Researcher: Our target is a PD-(D/E)XK nuclease family transposase from the Bacillus cereus group, and the chain we use may be only one domain of it. Its sequence is KLLSDDIEVHIVEIPKLLQQWREEKVNPWEDPFVRWLLLLPANEDEHLTQTLEDIAMNQDPILQKAMNNWERMSQD
The binder is a minibinder of 78 residues, and the first parent is SPRELYRRNPQELLLFFVEQVTRLHRQGERRGKREMKAVIVAFLRGDHRSAWRILRRIARRHPQLVSPEFEASLEVLA

The two are predicted to dock like this:
């Protein structure tokens, strides 16, 4: 996949990505990299978790499988 | 084959990595879990070399995870 050309735009630090999502500056519905990166901190925000579940159910069956396995492992 | 699948669809490789995070979590392997999450981040950044190095380290410390799928993931990242 050729998404490496866009990596600097979408990631560097997960906390900054989470903040950008809260500010509506990134759209996980349109960007698979964003939704996969946001899965990592999703347990910190119930609205984010619901958003990722909606995306998984409506358009991303691979993400759905990942969320079925992920559970709440980051609850530590 | 897992190698061909991962090369054609990187999301399947990401799913495999998430599955390994889950396995390590269930086994109580906190360091392994943290390192496997770092593999995911490195891969999403396009840093395949770092992802490969970390994944190799995980294989050495957790040989129970080594499988044809695990070996394929190393080959794709190489």
């Amino acid at each position: 996949k050729l998404l490496s050309d866009d990596i600097e735009v979408h990631i560097v630090e997960i906390p900054k990505l989470l903040q950008q999502w809260r500010e509506e500056k990134v759209n996980p519905w349109e960007d698979p990299f964003v939704r996969w990166l946001l899965l990592l901190p999703a347990n910190e925000d119930e609205h984010l978790t619901q958003t990722l579940e909606d995306i998984a159910m409506n358009q991303d069956p691979i993400l759905q499988k990942a969320m079925n396995n992920w559970e709440r492992m980051s609850q530590d | 084959s897992p190698r061909e699948l991962y090369r054609r669809n990187p999301q399947e490789l990401l799913l495999f990595f998430v599955e390994q995070v889950t396995r390590l979590h269930r086994q109580g392997e906190r360091r392994g879990k943290r390192e496997m999450k770092a593999v995911i981040v490195a891969f999403l950044r396009g840093d395949h070399r770092s992802a490969w190095r970390i994944l190799r380290r995980i294989a050495r410390r957790h040989p129970q995870l080594v499988s044809p799928e695990f070996e394929a993931s190393l080959e794709v990242l190489a």
What does the site look like?

Modeller: It is mostly helical and greasy. I7, I11, I14, F33, W36, L37, L40, I62, W70 and M73 of the target offer nonpolar surface, and the loop residues L2, L3 and S4 lie at one edge. Polar and charged residues are mixed in: D6, H10, E13, K65 and N69. In the starting model, binder helix 2 lies along I62, W36, A66, W70 and M73, while helix 3 reaches F33, W36, L37, I11 and W70. No laboratory measurement backs any of this: the structures are computed, and each effect is called from a structure prediction model's interface score.

Researcher: Take L14Q first, in helix 2. Which way does predicted binding move?

Modeller: In the parent, L14 of the binder packs against the target's W36. Predicted binding deteriorates, and by a large margin, so the parent stays. The model no longer places Q14 reliably, so its contacts can't be read. A likely reason is polarity: glutamine is a poorer match than leucine for a big aromatic ring.

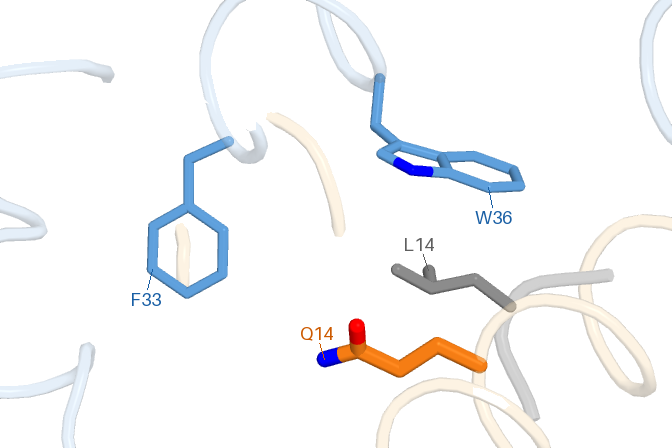
L14Q near the target's F33 and W36, with the old side chain gray, the new one orange and the target's residues blue. Throughout, dashed lines are the polar contacts of just the one model drawn; the text goes by what most predictions agree on, which may be fewer bonds.

Researcher: Now R45H in helix 3. R45 rests on the target's I11. Suppose someone swaps in histidine: is that an upgrade for binding?

Modeller: Yes, a predicted upgrade, and this mutant becomes the parent. H45 hydrogen-bonds to the target's E13 and packs on L37. The whole pose shifts too, and the binder's T22 now meets N69. Histidine can plausibly serve both a polar and a greasy neighbour, though the shift makes it hard to credit that one side chain alone.

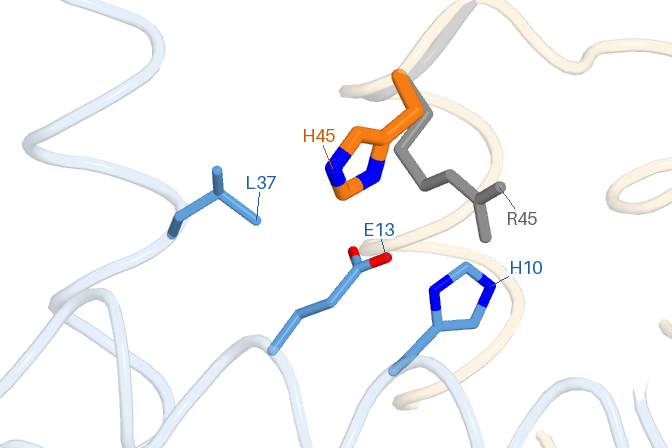
R45H with the target's H10, E13 and L37.

Researcher: Next is E35Q, also in helix 3. Is the target bound less tightly after it?

Modeller: E35 has no steady contact with the target in the parent. Yes, the target is predicted to be bound less tightly, and the replacement is dropped. Q35 makes no steady contact either, and T22 loses its packing on N69. The replacement removes a negative charge, but the contacts don't show why that matters.

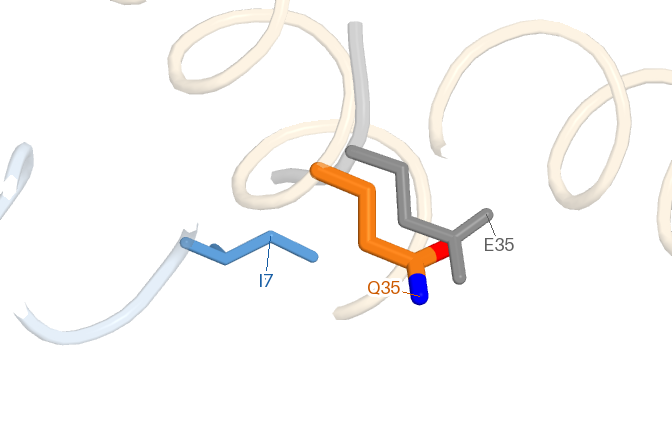
E35Q with the target's I7.

Researcher: Then a double mutant: A38N in helix 3 with S50Y in helix 4. True or false: the pair costs the binder some of its binding?

Modeller: Before the change, A38 only grazes the target's I7, and S50 has no lasting contact. True, as predicted: much of the binding is lost, and the parent is kept. Neither new side chain is placed with confidence. Both are bulkier than what they replace, which may crowd the interface, but the pair can't say which one does the harm.

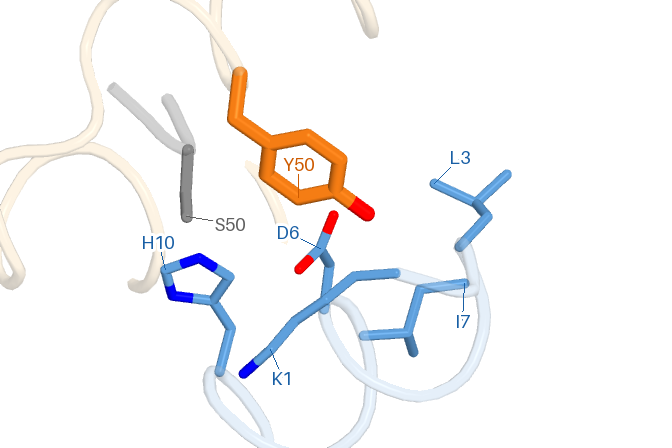
S50Y with the target's K1, L3, D6, I7 and H10.

Researcher: What about W52R in helix 4? Which direction does binding take?

Modeller: W52 doesn't steadily touch the target. Binding is predicted to improve, so R52 is carried forward. R52 doesn't touch the target either. Instead the pose shifts: Q11 gains packing on F33 and a hydrogen bond to W36, and V18 moves onto W36 while giving up A66 and W70. V21 also leaves W70. The contacts show a rearrangement, not a cause.

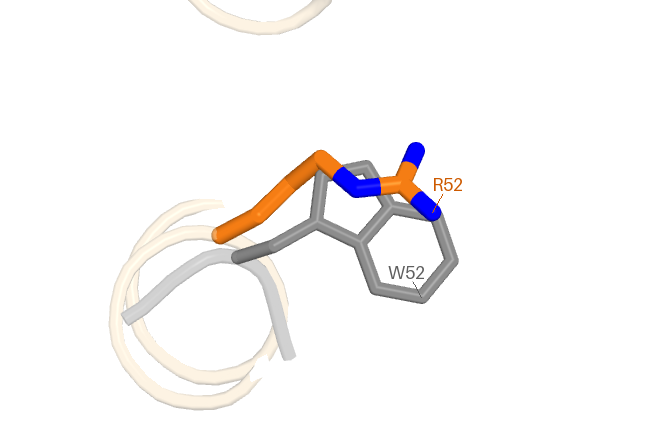
W52R, with no target residue close enough to be drawn.

Researcher: E19K, in helix 2. E19 lightly touches the target's K65 and N69. Would lysine be an upgrade?

Modeller: No, a predicted downgrade, and E19 stays. K19 keeps only a faint touch on N69. V18 and V21 return to W70, but Q11 loses F33, T22 loses R72 and K33 loses W70. Charge is a fair guess at the reason: a glutamate suits the neighbourhood of the target's K65, and a second lysine doesn't.

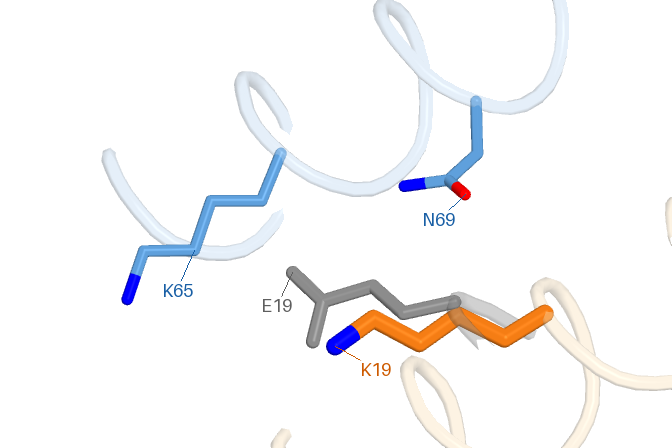
E19K with the target's K65 and N69.

Researcher: Another pair: Q11D in helix 2 and L44M in helix 3. Is the target held less tightly with both?

Modeller: Q11 packs on F33, W36 and I62 and hydrogen-bonds to W36; L44 packs on F33, W36 and L37. No, the prediction is for about equal tightness, so the parent doesn't change. D11 keeps the hydrogen bond and the packing on W36 and I62 but drops F33. M44 keeps all three of its neighbours, as one might expect of another flexible, nonpolar side chain. H45 trades its contacts at V9 and H10 for L37. Any opposing effects within the pair would be hidden.

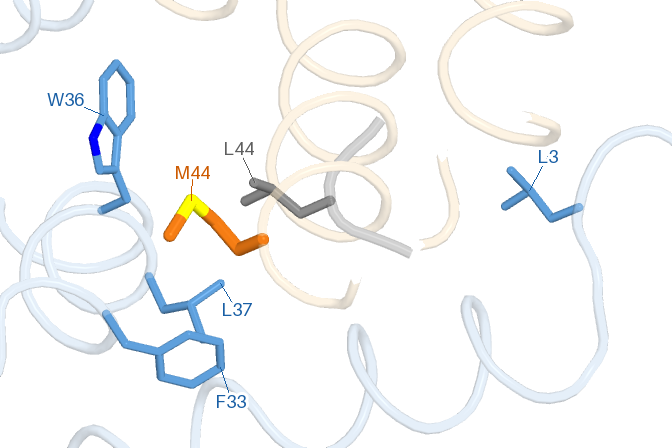
L44M with the target's L3, F33, W36 and L37.

Researcher: L14P in helix 2 comes with S67T in a loop. True or false: this costs the binder some of its binding?

Modeller: L14 packs on W36, while S67 has no steady contact. False: the mutant is predicted to gain binding, and it becomes the parent. P14 still packs on W36, and T67 remains without a steady contact. The pose shifts, bringing V18 back to A66 and W70 and V21 back to W70, while Q11 lets go of F33 and its packing on W36. Proline is nonpolar, so it can plausibly keep company with W36 where glutamine fails. Still, the two replacements arrive together, and neither can claim the gain.

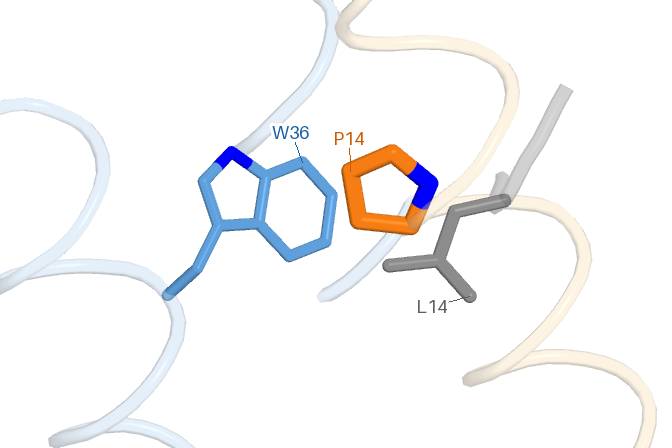
L14P with the target's W36.

Researcher: K37L, in helix 3, puts a greasy residue beside an aromatic one. Which way does binding go?

Modeller: K37 packs on the target's W70. Predicted binding deteriorates sharply, and K37 is retained. No reliable position emerges for L37. So a nonpolar neighbour isn't enough to make leucine welcome; lysine's positive charge may matter here, though the contacts can't confirm it.

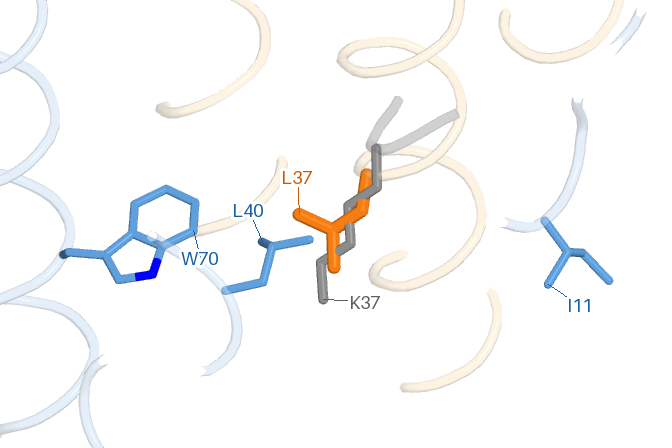
K37L with the target's I11, L40 and W70.

Researcher: And the reverse kind of change, I40K in the same helix? Is that an upgrade?

Modeller: I40 of the binder packs on L40 of the target. No, it is a large predicted downgrade, and the parent stands. K40 can't be placed with confidence. The likely trouble is a charged side chain where two nonpolar ones had met.

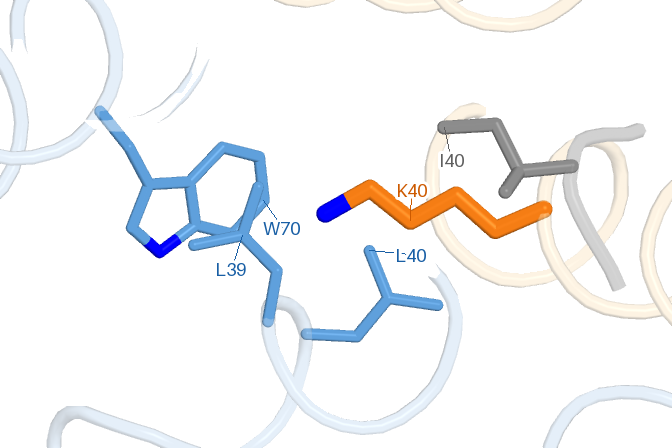
I40K with the target's L39, L40 and W70.

Researcher: Now Q11T in helix 2 together with R34E in helix 3. Q11 hydrogen-bonds to W36 and packs on I62; R34 forms a salt bridge with E8 and packs on I11. Is the target bound less tightly?

Modeller: No, more tightly, by prediction, and both replacements go into the new parent. T11 packs on W36, and E34 packs on L3. On paper a hydrogen bond and a salt bridge disappear, so the listed contacts don't explain the gain. Nor can it be assigned to one of the two.

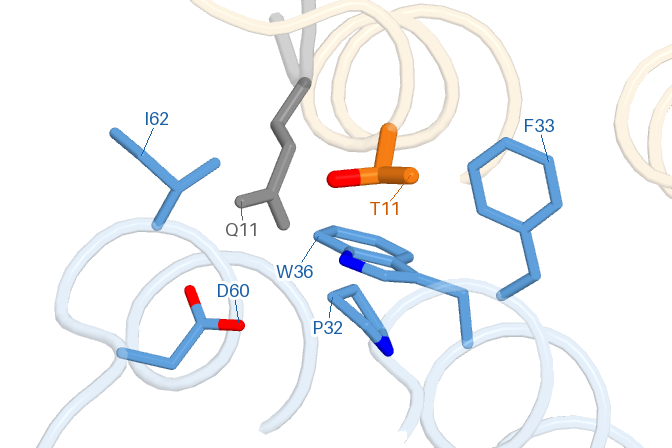
Q11T with the target's P32, F33, W36, D60 and I62.

Researcher: R26E in helix 2 with S50M in helix 4. True or false: binding suffers?

Modeller: R26 has no steady partner, and S50 just brushes H10. True: a large loss is predicted, and the parent remains. Yet E26 forms a salt bridge with the target's R72, and M50 packs on D6 and I7. Against that, V18 loses W36, and T22 loses N69 and M73. New local contacts evidently don't guarantee a better interface, and the pair leaves the culprit open.

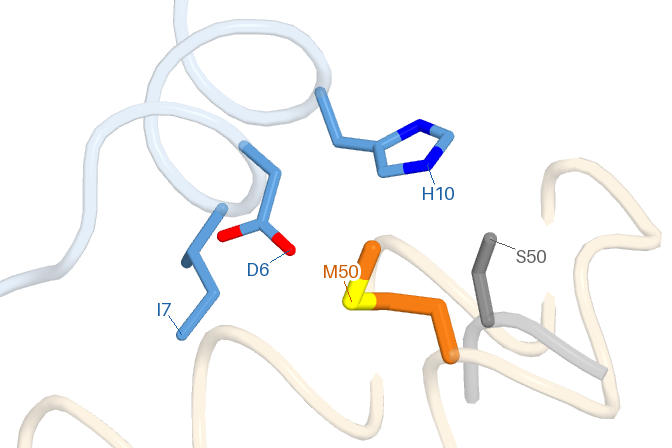
S50M with the target's D6, I7 and H10.

Researcher: T22E, in helix 2. What direction there?

Modeller: T22 packs on N69, W70 and M73. Binding is predicted to deteriorate, so threonine stays. E22 still packs on N69 and M73 but loses W70. A charged side chain is probably a poorer companion for that greasy pair, W70 and M73.

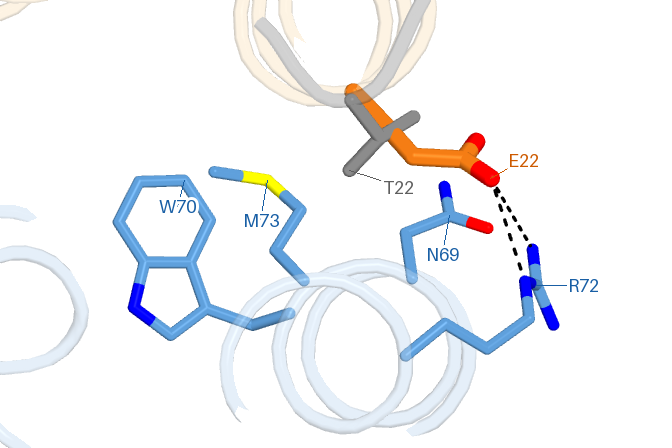
T22E with the target's N69, W70, R72 and M73.

Researcher: R57V in helix 4. R57 hydrogen-bonds to the target's S4 and forms a salt bridge with D6. Would valine be an upgrade?

Modeller: No, a severe downgrade by prediction, and R57 is kept. V57 packs on L3 instead. T11 gains I62 and D47 gains H10, but E34 loses L3 and A38 loses H10. Valine can't pair with the negative charge of D6, which is the likeliest reason.

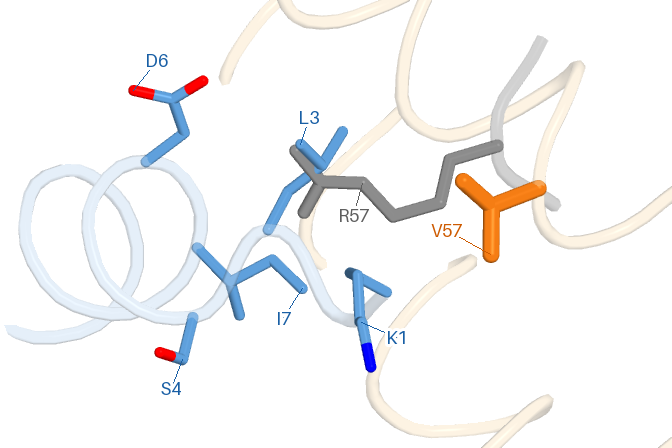
R57V with the target's K1, L3, S4, D6 and I7.

Researcher: A38L, in helix 3, where A38 packs on I7, H10 and I11. Does the target end up less tightly bound?

Modeller: Yes, much less tightly, according to the prediction, and the parent holds. L38 packs on L3, I7 and I11 but gives up H10. Elsewhere, V18 loses W36, and T22 loses N69 and M73. Leucine is greasy enough, so size is the natural suspect: the space may suit only a small side chain.

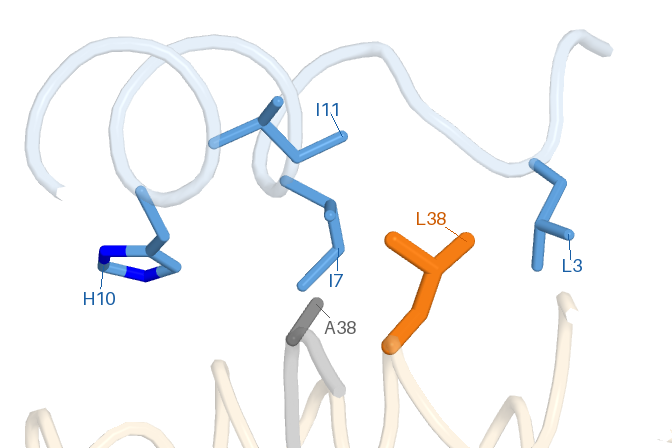
A38L with the target's L3, I7, H10 and I11.

Researcher: E19M in helix 2 with E34S in helix 3. True or false: the binder pays for this in binding?

Modeller: E19 lightly touches N69, and E34 packs on L3. True, and the predicted loss is large; neither replacement is kept. Both new side chains lack a dependable position. Each removes a negative charge, but the pair can't tell us which removal hurts.

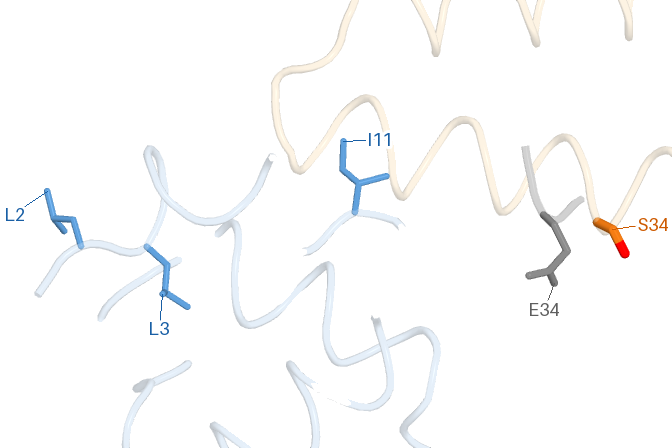
E34S with the target's L2, L3 and I11.

Researcher: R31H in helix 3 with R53K in helix 4. Which way?

Modeller: R31 lightly touches L2 and L3, while R53 forms a salt bridge with D6. Binding is predicted to deteriorate badly, and the parent is unchanged. H31 barely reaches L2, K53 has no steady contact, and A38 loses I11. The lost salt bridge is a plausible cause, since lysine keeps the charge but not the contact. R31H may contribute as well.

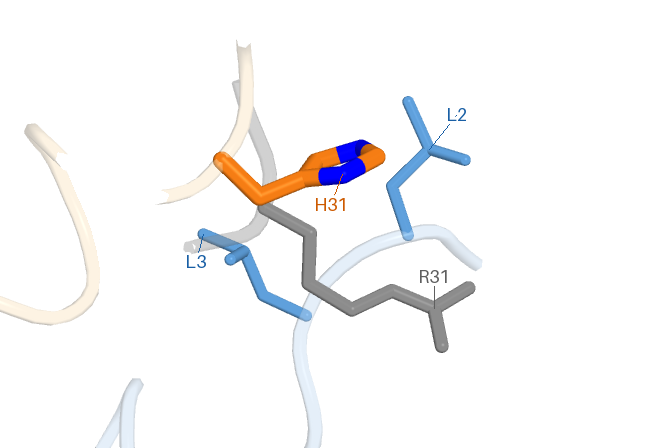
R31H with the target's L2 and L3.

Researcher: So which design stands as the overall best?

Modeller: The parent carrying R45H, W52R, L14P, S67T, Q11T and R34E. It is predicted to bind far better than the starting design, with a confidently modelled interface. Its sequence is SPRELYRRNPTELPLFFVEQVTRLHRQGERRGKEEMKAVIVAFLHGDHRSARRILRRIARRHPQLVTPEFEASLEVLA

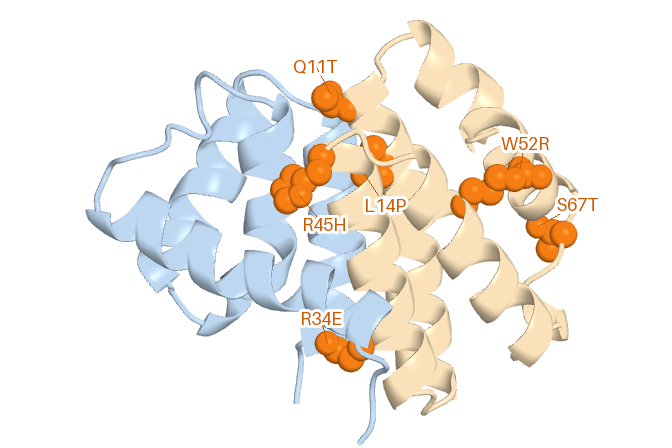
The whole final complex, with the target pale blue, the binder pale orange and the side chains that differ from the start shown as orange spheres.

Researcher: What does this target want from a binder?

Modeller: The predictions favor a nonpolar face on helix 2: P14, L15, V18 and V21 against W36, I62, A66 and W70, with T22 and H25 near M73. Position 14 tolerates leucine or proline but not glutamine, and T22 is better uncharged. E19 is better not turned into lysine.

On helix 3, I40 should stay greasy against the target's L40, and L44 sits well among F33, W36 and L37, where methionine seems tolerable. A38 should stay small. K37 should not become leucine, even beside W70. Histidine is favored at 45, although its contacts move from pose to pose.

On helix 4, arginine at 57 matters for D6 and S4, and arginine at 53 probably helps with D6 too. What to avoid is charge against the greasy patches, bulk at 38, and giving up the arginine at 57. The benefits of T11, E34, P14 and T67 are known only in pairs, and R52 helps for reasons the contacts don't reveal. Whether the design binds at all is still unknown.